# Shaping a minibinder against a bacterial four-helix bundle

The target is a four-helix bundle protein from Betaproteobacteria, possibly one domain of a longer chain. Its site is a helical surface where nonpolar side chains lie alongside several arginines, and the binder is a 78-residue minibinder.

Target sequence: MAIHTQLPIHKTGSELLGLVARIHAQMPRGYKRSVGDKIIGHCSEMLDLMALANATKNEQRAKHIQDILKHNRAATVWLRVGFDLRAVSTEPWSKSIQMLDNVGKQASGWLNKTREKAPAA

Starting binder: SDEEEDDIIEVIIIIPLIGALIDLAIDDGKKYIKLADDDDDDDDDDKKKKDLIQYIIDDIKEIRELLDRLEELLKKLA

Co-folded model of the target and the binder:
Amino acid sequence: MAIHTQLPIHKTGSELLGLVARIHAQMPRGYKRSVGDKIIGHCSEMLDLMALANATKNEQRAKHIQDILKHNRAATVWLRVGFDLRAVSTEPWSKSIQMLDNVGKQASGWLNKTREKAPAA
Amino acid sequence: SDEEEDDIIEVIIIIPLIGALIDLAIDDGKKYIKLADDDDDDDDDDKKKKDLIQYIIDDIKEIRELLDRLEELLKKLA
Repeated sequence: MAIHTQLPIHKTGSELLGLVARIHAQMPRGYKRSVGDKIIGHCSEMLDLMALANATKNEQRAKHIQDILKHNRAATVWLRVGFDLRAVSTEPWSKSIQMLDNVGKQASGWLNKTREKAPAA
Repeated sequence: SDEEEDDIIEVIIIIPLIGALIDLAIDDGKKYIKLADDDDDDDDDDKKKKDLIQYIIDDIKEIRELLDRLEELLKKLA
């Protein structure tokens, strides 16, 4: 019925991916392949997992959402590394962290809801 | 050399990466303590606490691997 691109979490994730692509483009050469690729990779994985979570349910959905949260945490770490190394400017760093926090809160709520409906004894 | 320069860049990156993982583990520990002090929601709180412990365990494993890699790189550059 509903496709994943209509999910609010996916819309936020897509906007985040656009922002981190601009961060990558503006990174110093020495940090693009090391730090930049890590950031984009984790954000891209979150989008793929949102589609998988939408297409599955119960334990499979919960597993995919937990993986979204793992990538969310990893992207936060790598953006912090980029900021500490002055490879990411304050404004795009702050905005990307805010978007990651937003995605993380949505994923946590989605996980809680998925666990409430799980068939358990 | 180009290989030596890449190794130096990796050392420069690994150090703040370890720091960021430690900070993340500390934040998760603080969240765990807050959940342990709140006795209202047992089942949902138990699942969140297990998730936080697993996050910390995963971070420690990654830190250990990064420390091993850092030692390897520094020996190579010596």

Every structure and outcome here is a computed prediction, and none comes from an experiment.

At the start, the binder's helix 1 lays I13, P16, L17 and L21 across a nonpolar patch formed by the target's Y31, V35, V77, W78, V81 and L85. The target's R73 meets binder residues L24, D28, Y55 and D59, while its R80 pairs with D23 and its R115 with D51. Each variant is made from the current lead, initially this design, and compared with it.

## The flanks near G30 and R73

Taken on its own, I9E appears to disfavor predicted binding. The isoleucine, in helix 1, only brushes the target's G30 and Y31, and the glutamate sits just as loosely by R29 and G30. The pose shifts, however: binder D6, D7 and E10 gain salt bridges to the target's R29 and R33, while I13 leaves V35 and W78, and L24 leaves R73. The new charge pairs apparently do not repay the lost packing.

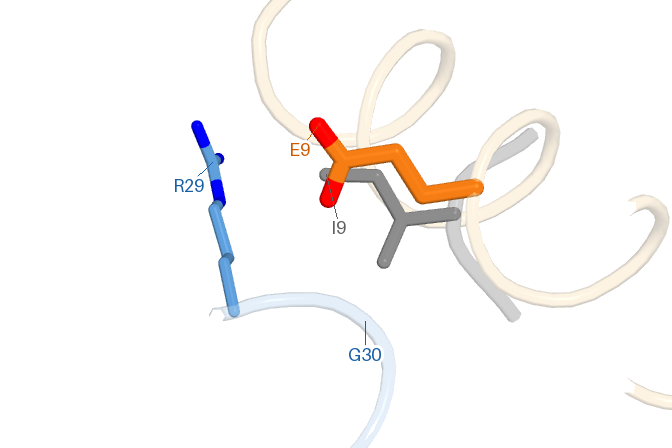
I9E beside target R29 and G30, with the old binder laid onto the new pose; in all close-ups the old side chain is gray, the new one orange and the target's residues blue. Each close-up shows one of several predicted models, with close polar atoms joined by dashes; the text follows the consensus of the predictions, so the two can differ.

Following Y55L, the modelled complex is about equally stable. Leucine rests against the target's R73 as tyrosine does, so this helix 2 contact does not seem to require a ring. Binder A20 settles onto target V77, while K47 and D51 lose hold of R115 and D44 moves away from the like-charged E116. The starting design remains the current lead.

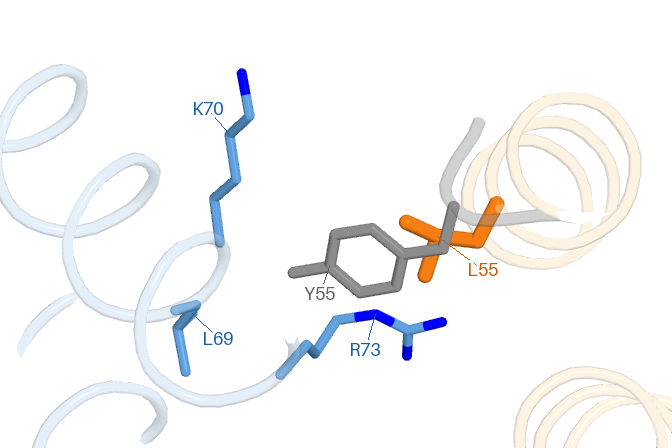
Y55L with the target's L69, K70 and R73.

## Helix 1 and the nonpolar patch

In terms of predicted binding, P16E with D58E is a step backward. In the current lead, P16 lies against the target's L85, and D58 grazes K70 from helix 2. The variant cannot be placed with confidence. A carboxylate beside L85 and the acidic D84 is a plausible culprit, though the two changes are not separated.

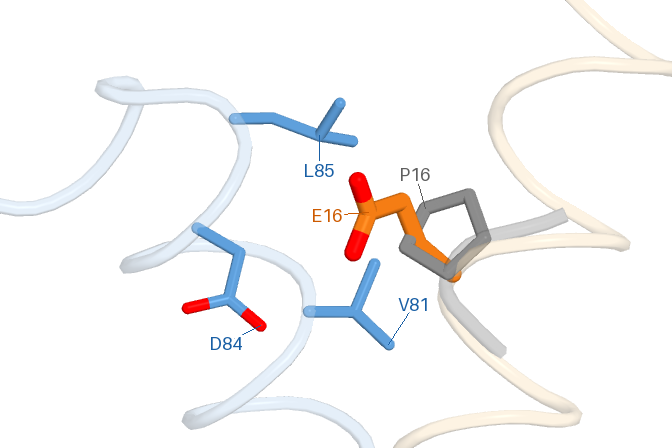
P16E with the target's V81, D84 and L85.

I13Y is predicted to weaken binding greatly. The isoleucine nestles among the target's Y31, V35 and W78, and with tyrosine there is no reliable arrangement of the complex. The likely reason is that a space suited to a compact, branched side chain cannot take a long ring with a polar tip.

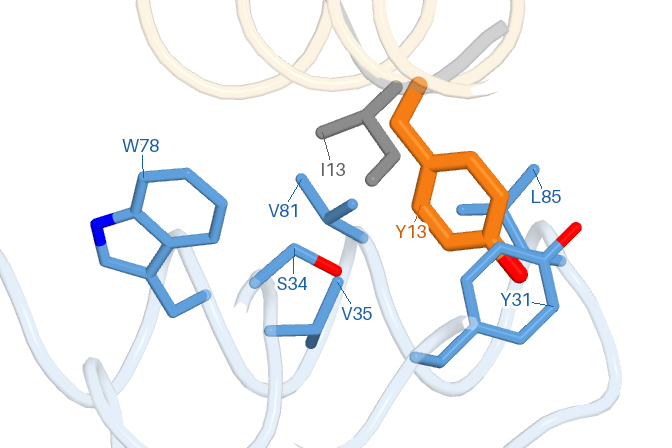
I13Y laid onto the earlier design's pose, among target Y31, V35, W78 and their neighbors.

Taken together, I12F and D28E appear to be binding-neutral in the prediction. I12 skims the target's Y31 and L85, and the larger phenylalanine merely skims L85. E28 keeps the salt bridge that aspartate makes with R73. Elsewhere, binder L24 gains V77, I13 slips off Y31 and V35, and D59 loses its bridge to R73. With no net gain, neither change is kept.

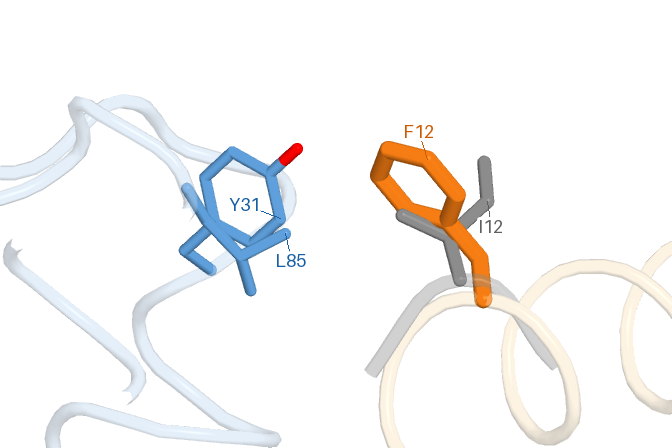
I12F beside the target's Y31 and L85.

Following I9E with L17F, the complex is predicted to be much less stable, and its geometry becomes uncertain. I9 is peripheral, but L17 sits against the target's W78 and V81, in the middle of the patch. Since I9E alone does less harm, the phenylalanine probably adds to the damage, perhaps by crowding W78.

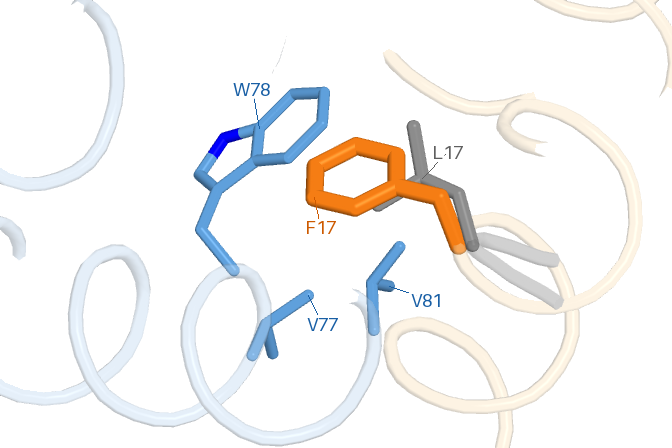
L17F with the target's V77, W78 and V81.

For predicted binding, I13T with L21V is a loss relative to the current lead. Threonine keeps the target's W78 and picks up L85 but gives up Y31 and V35, and valine hardly reaches the V77 that leucine covers. New contacts from binder I9 to G30 and L24 to V77 evidently fall short of compensating. Both changes remove nonpolar surface, so either could be responsible.

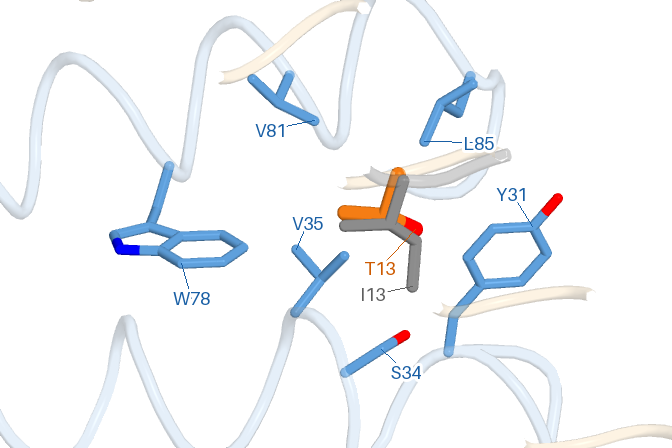
I13T with target Y31, V35, W78, L85 and nearby residues.

L17Y with A20I sharply weakens the expected binding. These changes enlarge both the leucine on the target's W78 and V81 and the alanine that lightly meets V77 and R80. No dependable pose emerges. The positions are about a helical turn apart, and extra bulk at either might hold helix 1 off the surface.

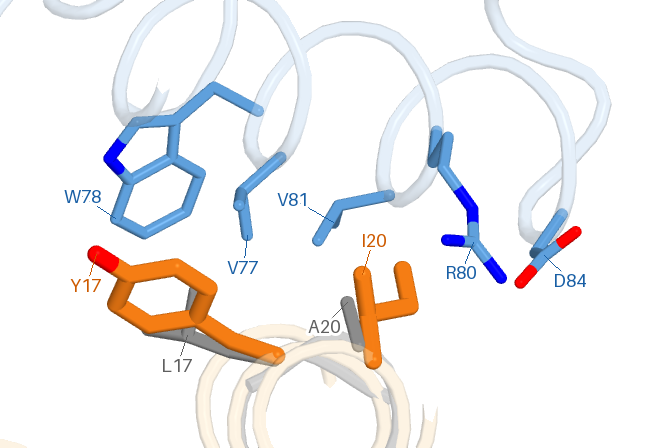
L17Y and A20I facing target V77, W78, R80, V81 and D84.

By itself, P16I appears to disfavor binding in the model. Proline contacts the target's L85, whereas isoleucine spreads over V81, D84 and L85. Meanwhile, binder I13 loses Y31 and K47 loses R115. Broader local contact can thus accompany a poorer design, possibly because replacing proline alters how the helix sits.

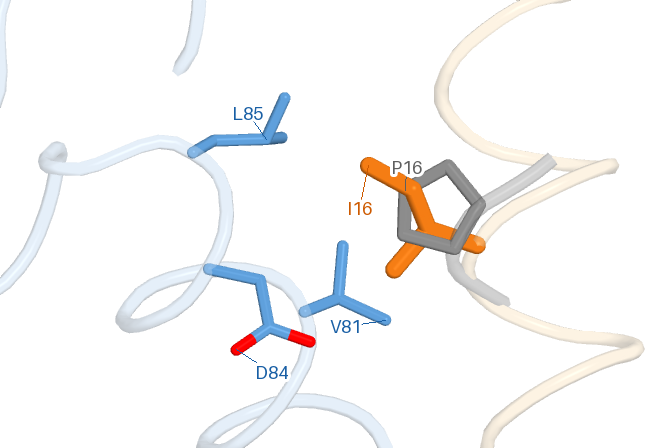
P16I against the target's V81, D84 and L85.

## Around R73 and V77

Following D51S with Y55E, the computed complex is far less stable, with no trustworthy placement of the binder. Serine cannot reproduce D51's salt bridge to the target's R115, and glutamate removes the ring that lies on R73. An acid might seem a natural partner for that arginine, but binder D28 and D59 already serve it. Either change, or both, may underlie the loss.

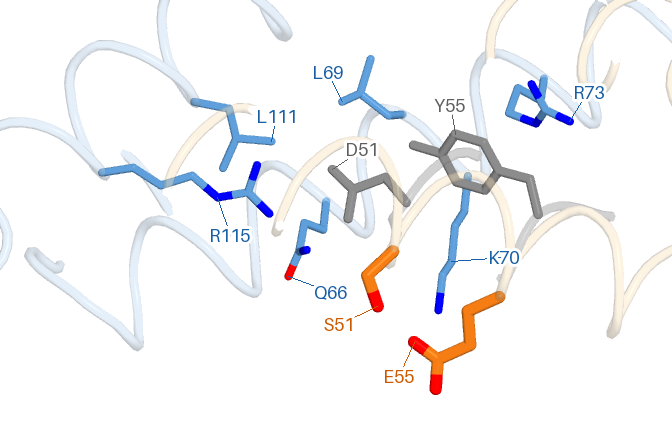
D51S and Y55E laid onto the earlier design's pose, near target L69, K70, R73 and R115.

In terms of modelled binding, A20G with Y55M is a step down. Methionine maintains the contact with the target's R73. Glycine stays faintly in touch with V77 but no longer with R80, and binder L24 replaces L21 against V77. Because leucine is tolerated at 55, suspicion leans toward glycine, which tends to destabilize helices, but it is not tested alone.

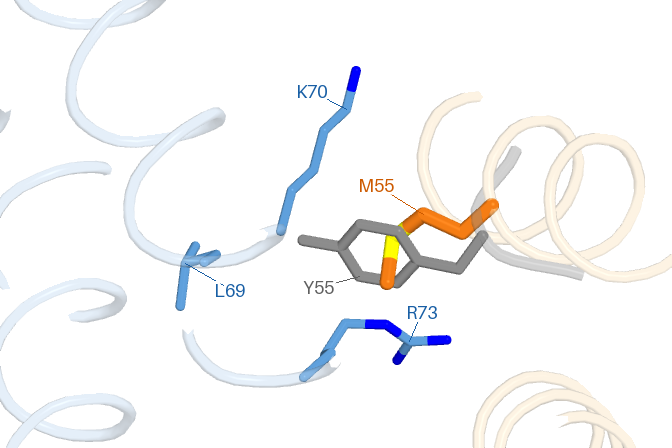
Y55M with the target's L69, K70 and R73.

L17P weakens predicted binding and leaves the binder's position unresolved. Proline lacks leucine's reach toward the target's W78 and V81, and following P16 it probably distorts the helix too. Together with the variants carrying aromatic residues here, this suggests a close requirement for leucine's shape.

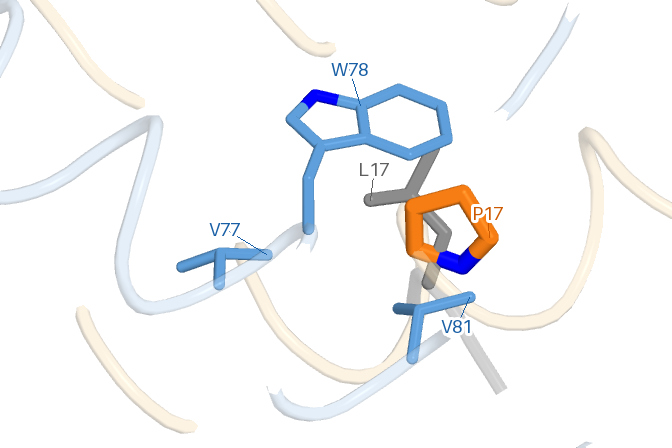
L17P with the target's V77, W78 and V81.

Taken on its own, Y55W appears to favor predicted binding. Tryptophan keeps tyrosine's contact with the target's R73 and extends it to L69. Its broad ring system suits an arginine and offers more nonpolar surface to the neighboring leucine, a reach that tyrosine, leucine and methionine do not achieve here. This variant becomes the current lead.

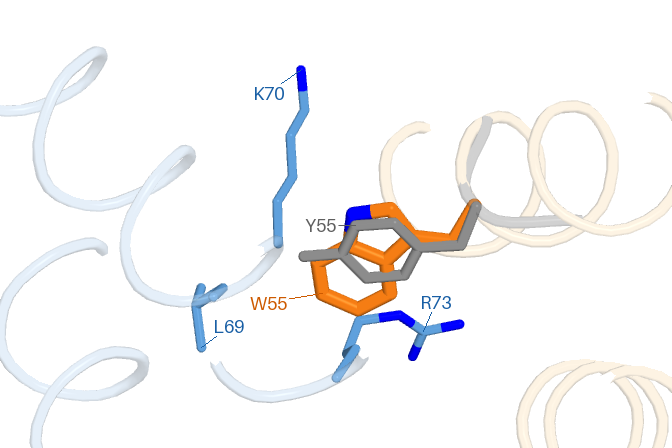
Y55W with the target's L69, K70 and R73.

Following I12K with L24M, the predicted complex is much more stable. Lysine, like the isoleucine before it, only grazes the target's Y31 and L85. Methionine retains leucine's contact with R73 and adds T76 and V77, as a longer, flexible side chain can. The contacts point toward M24, but a lysine in this acidic helix may help as well, and the credit cannot be divided. Both changes are carried forward.

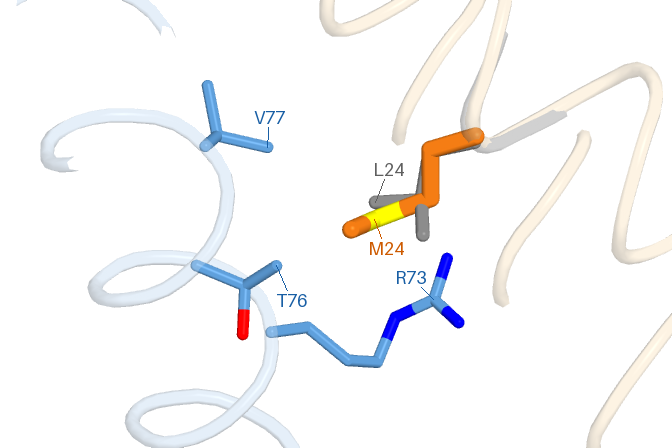
L24M against the target's R73, T76 and V77.

## Helix 2 beside R115

In terms of predicted binding, K47N with D59T is an improvement over the current lead. K47 holds a positive charge close to the target's R115, and asparagine keeps the contact without that repulsion. Threonine gives up D59's salt bridge and only brushes R73, which still has binder D28 as a partner. Binder D44 gains N112, while M24 loses T76. Charge relief is a reasonable explanation, though unproven in a paired change. Both are kept.

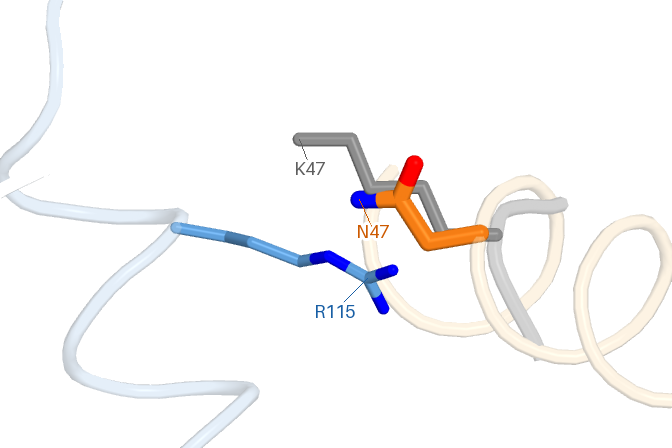
K47N beside the target's R115.

K48I with D51A is expected to weaken binding. K48 makes only glancing contact with the target's S108, while D51 forms the salt bridge to R115, and neither replacement engages the target consistently. Binder D44 and N47 also release N112 and R115. This suggests that D51 helps hold this stretch of helix 2 in place, although K48I may share the blame. The current lead stands.

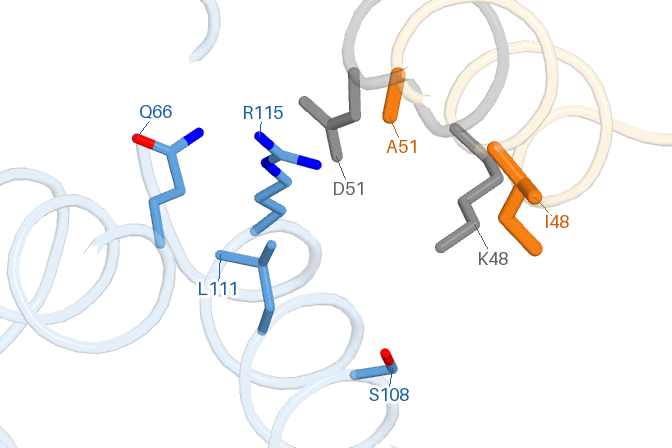
D51A and K48I with target Q66, S108, L111 and R115.

## The whole interface

The best design overall carries I12K, L24M, K47N, Y55W and D59T. Its interface is modelled with confidence, and it is predicted to bind far better than the starting design.

Final binder: SDEEEDDIIEVKIIIPLIGALIDMAIDDGKKYIKLADDDDDDDDDDNKKKDLIQWIIDTIKEIRELLDRLEELLKKLA

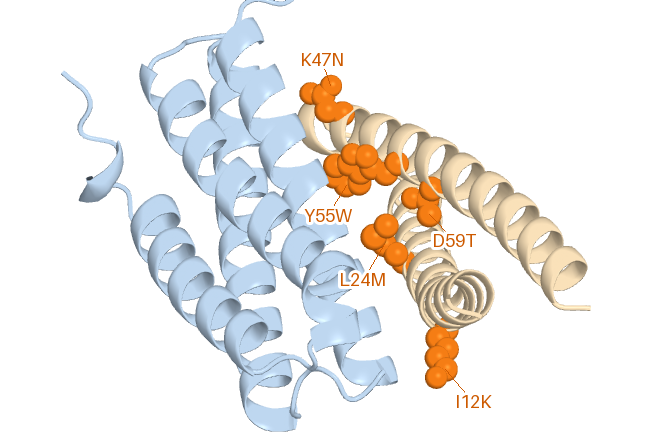
The whole final complex, with the target pale blue, the binder pale orange and the side chains that differ from the start as orange spheres.

The predictions favor a closely fitted, nonpolar face on the binder's helix 1. That means I13 among the target's Y31, V35 and W78, P16 on L85, L17 on W78 and V81, a small A20 against R80, and L21 on V77. Toward R73 there is room for more reach, with M24 spanning R73 and V77, and W55 from helix 2 covering R73 and L69.

Around this core, the favored design gives each of the target's contacted arginines an acidic partner: binder D23 for R80, D28 for R73 and D51 for R115. The additional bridge from D59 seems dispensable. A neutral residue appears to suit position 47, and peripheral position 12 accepts lysine.

The predictions argue against aromatic bulk at 13 or 17, proline at 17, and replacing P16. On evidence from paired changes only, they also discourage shrinking 13 and 21, altering A20, removing D51 or putting an acid at 55. Above all, they disfavor gaining salt bridges at the rim when that draws helix 1 off the nonpolar patch.